The starting design was a 73-residue helical minibinder that laid its first helix across the β-sheet of its target, the iron-sulfur cluster assembly protein CyaY from Alphaproteobacteria.

Target sequence: MTIDESGFETLAEQWLERLSRALEAASDDIDVELLGGVLTAELEDGRTFVLNKHAPLRQLWLSSPLSGASHFDHAEGSWRSTRGGRDLASTLVEDFARAGIVLDLER

Starting sequence: SEEEQRILFYQLFNILFFLVANAFGDDELHKKYIKEYKKFFSEEDLKELAKKVAKNTGKATPEEAYEFLMSIQ

In silico complex, binder last:
Amino acid sequence: MTIDESGFETLAEQWLERLSRALEAASDDIDVELLGGVLTAELEDGRTFVLNKHAPLRQLWLSSPLSGASHFDHAEGSWRSTRGGRDLASTLVEDFARAGIVLDLER
Amino acid sequence: SEEEQRILFYQLFNILFFLVANAFGDDELHKKYIKEYKKFFSEEDLKELAKKVAKNTGKATPEEAYEFLMSIQ
């Protein structure tokens, strides 16, 4: 089931806000900013995760310093990879774990 | 307003950062968008972006990242 543009904006912003809170709870050493539909999470060594809304395609776009570029659309209650890879939550949990940060997105 | 300009700069800078960091391979879609987004930034901002890309990817020096960015026409 696909979402319309208004639904996309709502679900994307809610997800970004949840991620921002989870990152702040997970570590005092991550510089997290959410502004204008773009979330950045800068690690202590200066490497940065970027997750942004891409409204023309109703997608979230992730740049991970560990796994690279991923694009996600919303289907069946989750943000899933457009290329059949890991979903958004799994990508972030696993990548941050490789950076030594336990990210809890179940709250 | 100044707040609106700050938000727009932040959005565009980080979208461009995403595109450049992920286009060091042969992703033609990312290169197309890099061409479109980089025109909104000064040379100084593009140099700063290149430094961040080099740090984030580990694949290039800041100078090499800047040359890549500027090669997209």

At one end of that helix, binder Arg6, Ile7, Tyr10 and Gln11 met the target between Glu33 and Thr40. Further along, binder Phe17, Phe18 and Asn22 covered target Val50, Trp61, Ser63 and Ala69, while the third helix reached target Gly46 and Thr48. All structures and binding effects here came from computation, not experiment. Each design was compared with the parent sequence, the best one up to that point.

The first design carried Y33R, in the binder's second helix, where the tyrosine had rested against target Trp61. Predicted binding was about the same, and the mutation was not kept. The arginine found no lasting partner, suggesting that the ring contact had been dispensable.

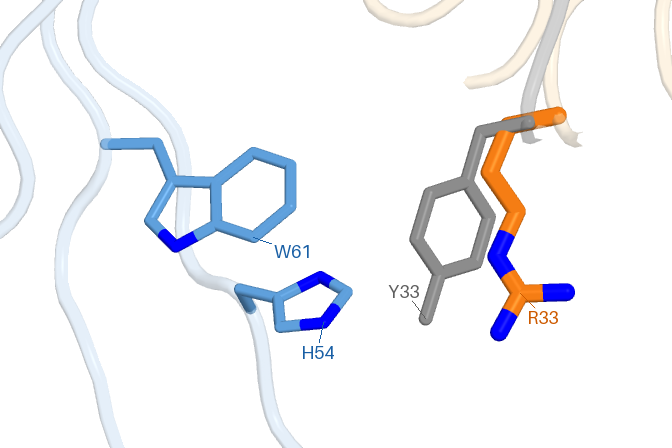
Y33R beside target His54 and Trp61, with the old side chain in gray, the new one in orange and target residues in blue. Each close-up shows one of several predicted models, with close polar atoms joined by dashes; the text goes by what most predictions agree on, which may be fewer bonds.

Y10E and K55R were made together. Binder Tyr10 had lain against target Glu33, Leu35, Val38 and Thr40, hydrogen bonding to Thr40 and the backbone of Glu33 and Val38, while binder Lys55 had touched target Gly46. Computed binding went down. The binder could not be placed reliably; repulsion from target Glu33 was plausible, but neither mutation was isolated.

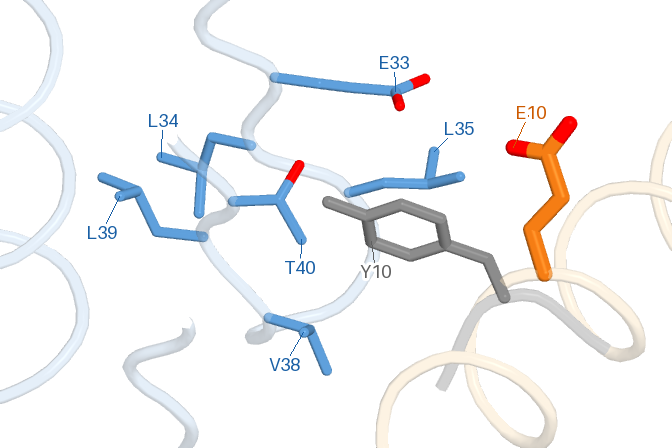
Y10E with target Glu33, Leu35, Val38 and Thr40.

Q11L and N14F changed first-helix residues that both touched target Val38, with the glutamine also hydrogen bonding to the backbone of target Gly36. Predicted binding was weaker. No dependable pose emerged, so the lost polar group and the added bulk remained only possible causes.

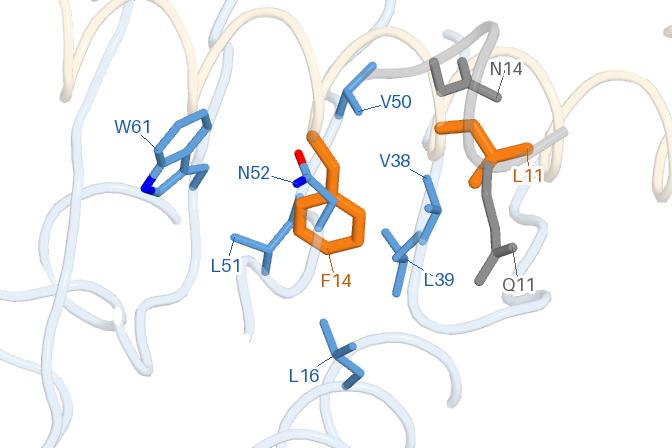
Q11L and N14F laid onto the earlier pose, near target Val38, Val50, Asn52 and Trp61.

Y10V alone replaced the tyrosine that spanned target Glu33 to Thr40. It lowered computed binding and left the binder's position uncertain. A short, nonpolar valine probably could neither reach across this patch nor offer it a polar partner.

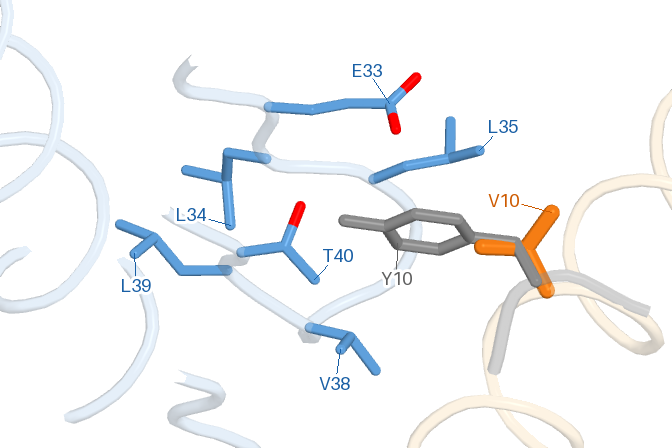
Y10V near target Glu33, Leu35, Val38 and Thr40.

R6M changed the first-helix arginine that formed a salt bridge with target Glu33. Computed binding held level, and the parent sequence stayed. Methionine made no persistent contact, and binder Tyr10 lost its hydrogen bond to the backbone of target Val38. The salt bridge apparently contributed little in this setting.

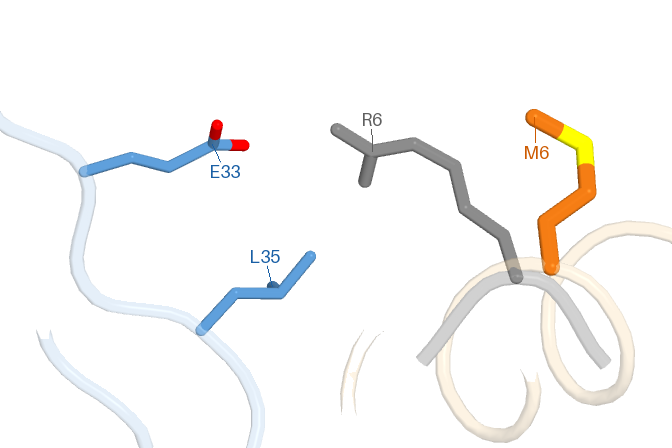
R6M with target Glu33 and Leu35.

H30S altered a binder loop residue that only grazed target Ala69 and His71. Predicted binding hardly moved, so the histidine stayed. Serine still brushed target His71, and although binder Tyr10 and Asn22 lost hydrogen bonds to target Val38 and Ser63 respectively, the position seemed too peripheral to matter much.

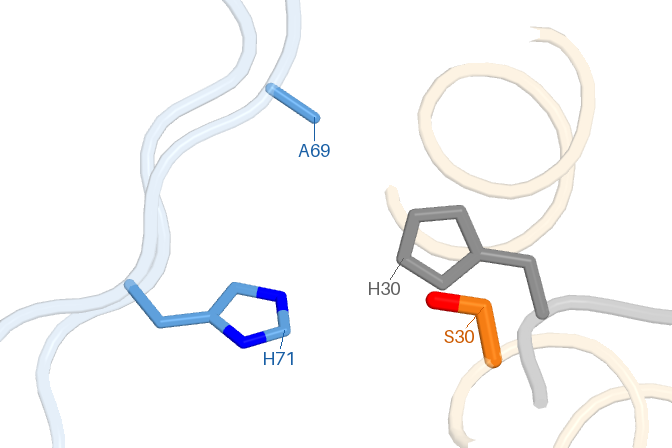
H30S beside target Ala69 and His71.

F18M replaced the first-helix ring that sat on target Trp61, Leu62, Ser63 and Ala69. Computed binding went up, and this design became the parent sequence. Methionine kept target Trp61 and Ser63 and reached Val50 and Asn52. Binder Ile15 now touched target Val38, binder Phe17 reached target Thr48, and binder Asn22 moved its backbone partner from target Ala69 to Leu62. A flexible hydrophobic chain probably let the helix settle onto the sheet better than the rigid ring had.

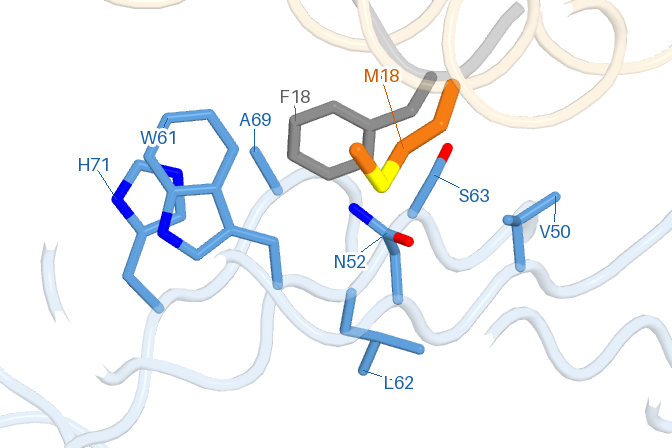
F18M among target Val50, Asn52, Trp61, Leu62, Ser63 and Ala69.

E28D and Y33E were combined. The binder's loop residue Glu28 had no regular partner, and its Tyr33 lay against target His54 and Trp61. Predicted binding was much stronger, and both mutations entered the parent sequence. Binder Asp28 touched target Ala69, hydrogen bonded to His71 and formed a salt bridge with Arg83, taking that role from binder Asp27. The binder's new Glu33 only skimmed the tyrosine's former partners. The shorter aspartate likely positioned its charge well, although the pair's effects were not separated.

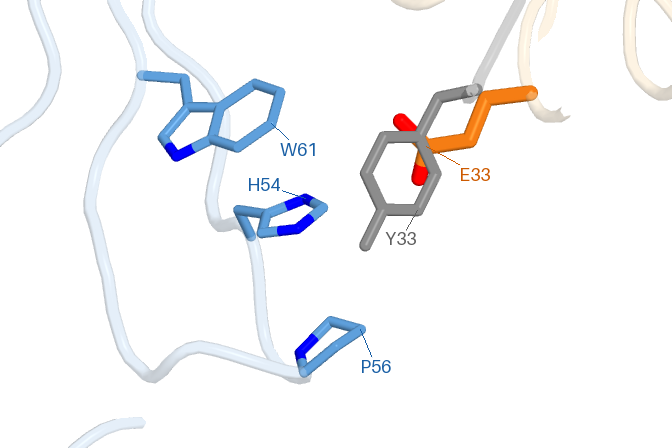
Y33E near target His54, Pro56 and Trp61.

F40Y and L69I, in the second and fourth helices, changed residues that did not engage the target. Computed binding fell. Neither replacement engaged it either, though binder Tyr10 and Lys55 lost hydrogen bonds to the backbone of target Thr40 and Asp45 respectively. The effect may have come through the binder's own packing.

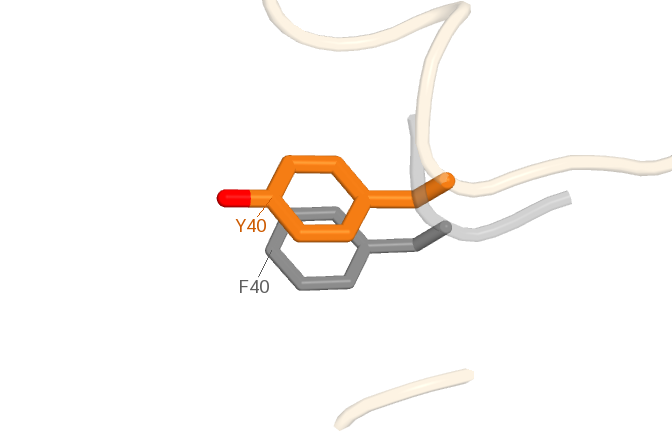
F40Y, with no target residue close enough to draw.

N22D and D28R were paired. Binder Asn22 had hydrogen bonded to target Ser63 and the Leu62 backbone, and binder Asp28 had held target Ala69, His71 and Arg83. Computed binding dropped sharply. Both new residues disengaged and the binder shifted. Arginine would plausibly be repelled by target Arg83, and aspartate lacks asparagine's hydrogen-bond donor, so either could have contributed.

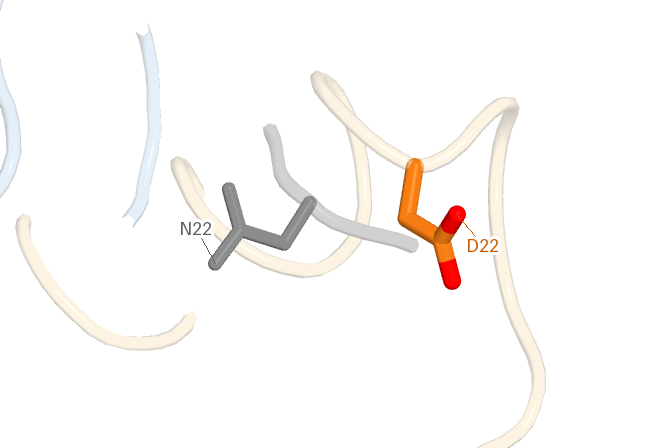
N22D with the old binder laid onto the new pose and no target residue close enough to draw.

G25M added a side chain late in the first helix, where glycine had made no consistent contact. Predicted binding was essentially unchanged, and the mutation was left out. Methionine reached target Pro65 and Gly68, but binder Lys55 lost its hydrogen bond to the backbone of target Asp45. Extra contact with that loop seemed to bring no net benefit.

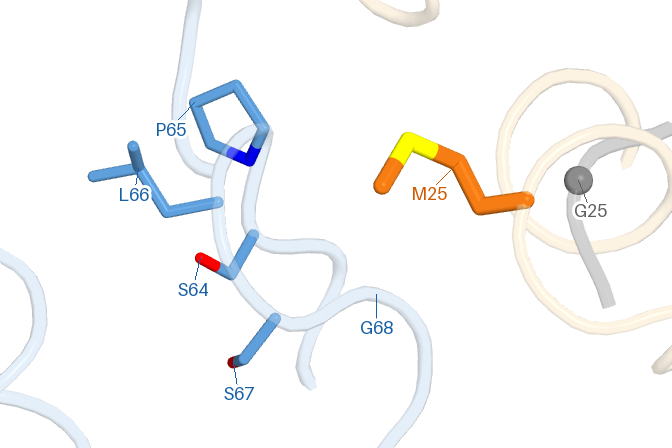
G25M beside the target stretch from Ser64 to Gly68.

F17I and N56E changed residues that shared target Thr48: binder Phe17 covered it and target Val50, while binder Asn56, in the third helix, hydrogen bonded to its backbone. Predicted binding was far weaker, with no trustworthy pose. Losing the broad ring or exchanging the amide for a charge could each have loosened this region.

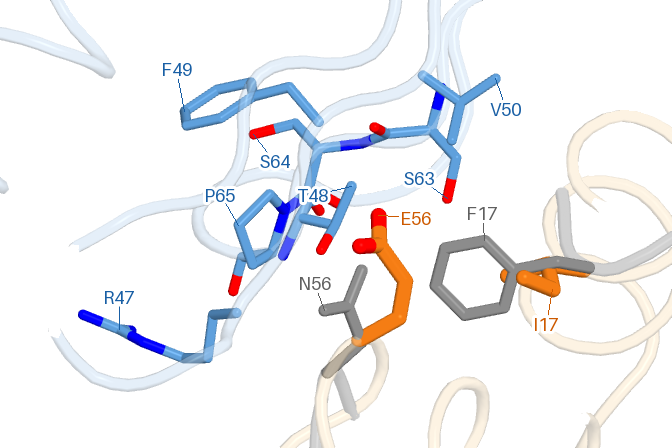
F17I and N56E laid onto the earlier pose, near target Arg47, Thr48, Val50 and Pro65.

Y10E was combined with E33N. Binder Tyr10 had hydrogen bonded to target Glu33, Val38 and Thr40, while the binder's own Glu33 had lightly touched target His54 and Trp61. Computed binding went down steeply. Binder Asn33 had no stable contact, and binder Glu10 sat close to target Glu33. Like charges in place of the tyrosine's contacts were the likeliest cause.

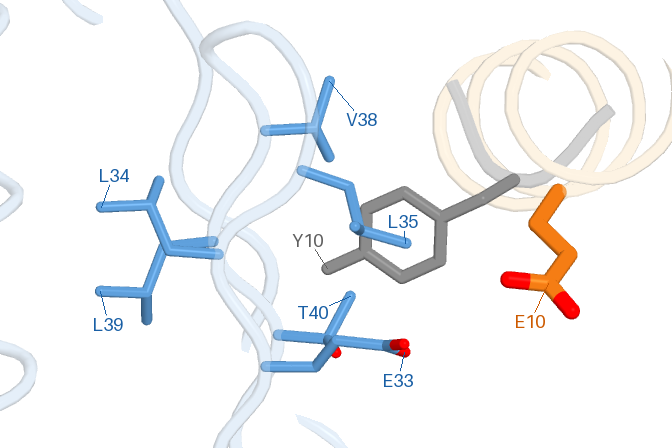
Y10E alongside target Glu33, Leu35, Val38 and Thr40.

Q11W and A21D both lay in the first helix, where Gln11 had contacted target Gly36 and Val38, and Ala21 had just reached target Ser63. The result was much weaker predicted binding. Tryptophan preserved the glutamine's contacts and aspartate hydrogen bonded to target Ser63, but binder Ile15, Phe17 and Leu19 came off target Val38, Thr48 and Trp61 respectively. Added bulk or a partly buried charge may have unseated the helix.

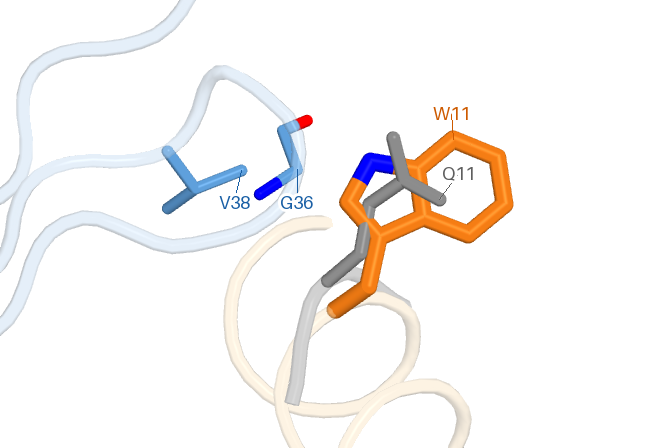
Q11W with target Gly36 and Val38.

R6A and Y10K replaced the arginine paired with target Glu33 and the tyrosine stretched between target Glu33 and Thr40. Computed binding stayed about level, and the parent sequence was retained. Alanine made no lasting contact, but binder Lys10 formed a salt bridge with target Glu33 and leaned on Leu35, apparently making up for what was removed.

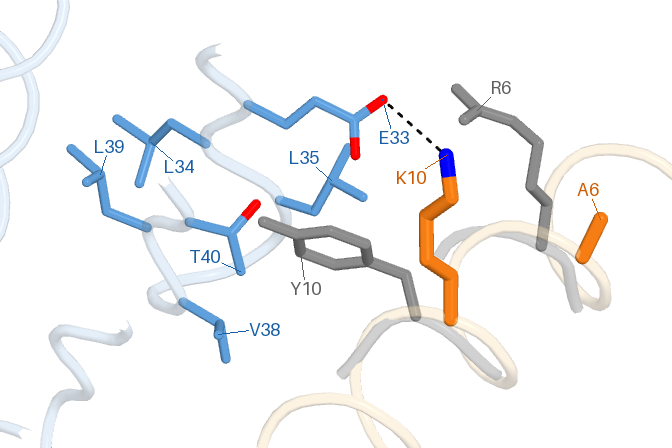
R6A and Y10K near target Glu33, Leu35, Val38 and Thr40.

Y10L and D28S changed that same tyrosine and the loop aspartate that held target His71 and Arg83. Predicted binding weakened greatly. Leucine touched only target Leu35, serine had no steady partner, and binder Asn22 lost its hydrogen bond to the backbone of target Leu62. Removing polar interactions at both ends of the interface probably explained the loss.

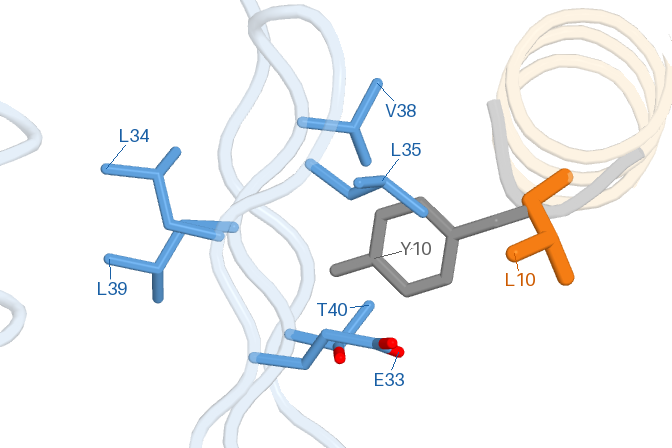
Y10L with target Glu33, Leu35, Val38 and Thr40.

S42T altered a binder loop residue with no sustained target contact. Computed binding declined. Threonine also stayed clear, yet binder Ile15 lost target Val38 and Asn52, and binder Leu19 lost target Trp61. The contacts did not reveal how the effect travelled from the loop.

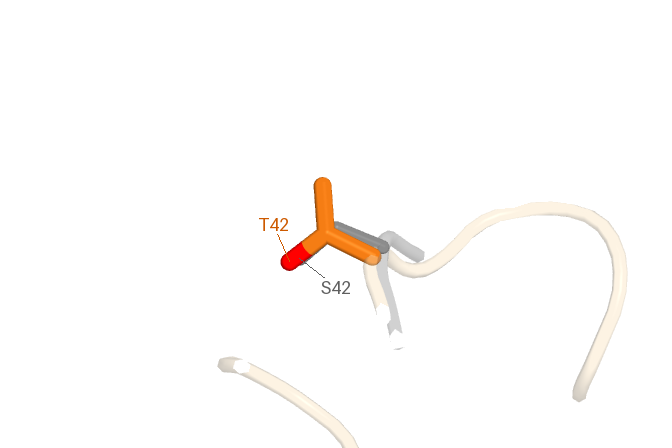
S42T, with no target residue near enough to show.

Y10K was paired with K32E. The tyrosine had covered the patch around target Glu33 and Leu35, while Lys32, in the binder's second helix, had no regular partner. Predicted binding was stronger, and this design became the parent sequence. Binder Lys10 again formed a salt bridge with target Glu33 and touched Leu35, binder Gln11 settled against target Gly36, and binder Glu32 stayed unengaged. Since Y10K with R6A had been neutral, the gain might have reflected keeping binder Arg6, an indirect effect of K32E, or both.

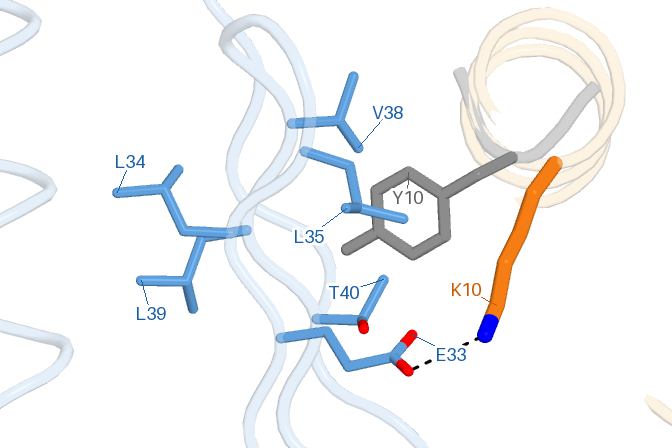
Y10K beside target Glu33, Leu35, Val38 and Thr40.

F13Y and G25M changed first-helix positions that had no consistent target contact. Computed binding went down. The tyrosine found no partner, methionine again met target Pro65 and Gly68, and binder Asp26 stopped resting on target Ala69. G25M alone had been neutral in an earlier parent sequence, which pointed tentatively to F13Y or the changed background.

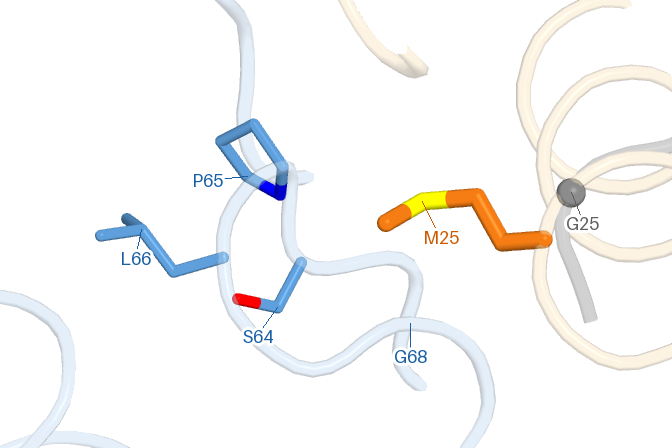
G25M near target Ser64, Pro65, Leu66 and Gly68.

The best design overall carried Y10K, F18M, E28D, K32E and Y33E. Its predicted binding was much stronger than that of the starting design, and its interface was modelled with confidence.

Final sequence: SEEEQRILFKQLFNILFMLVANAFGDDDLHKEEIKEYKKFFSEEDLKELAKKVAKNTGKATPEEAYEFLMSIQ

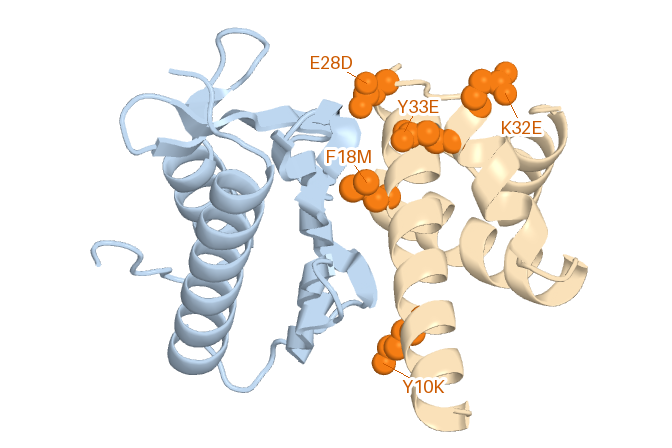
The final complex, with the target in pale blue, the binder in pale orange and side chains that differ from the start as orange spheres.

The predictions favored a helix with a hydrophobic middle and polar anchors on either side. In the middle, flexible binder Met18 suited target Val50, Asn52, Trp61 and Ser63 better than phenylalanine, flanked by binder Ile15, Phe17 and Leu19. On one side, binder position 10 did best with a long side chain able to interact with target Glu33, either tyrosine or lysine, next to binder Gln11 at target Gly36. On the other, the favored designs had a neutral amide at binder position 22 for target Leu62 and Ser63, and a short acid at position 28 for target His71 and Arg83. Binder Asn56 tied the third helix to target Thr48.

The predictions disfavored designs with acidic or aliphatic residues at binder position 10, hydrophobic replacements at 11, acids at 21, 22 or 56, or the loss of Asp28, though most of that evidence came from paired mutations. Even conservative changes away from the interface could lower computed binding, and added contact at its rim did not raise it.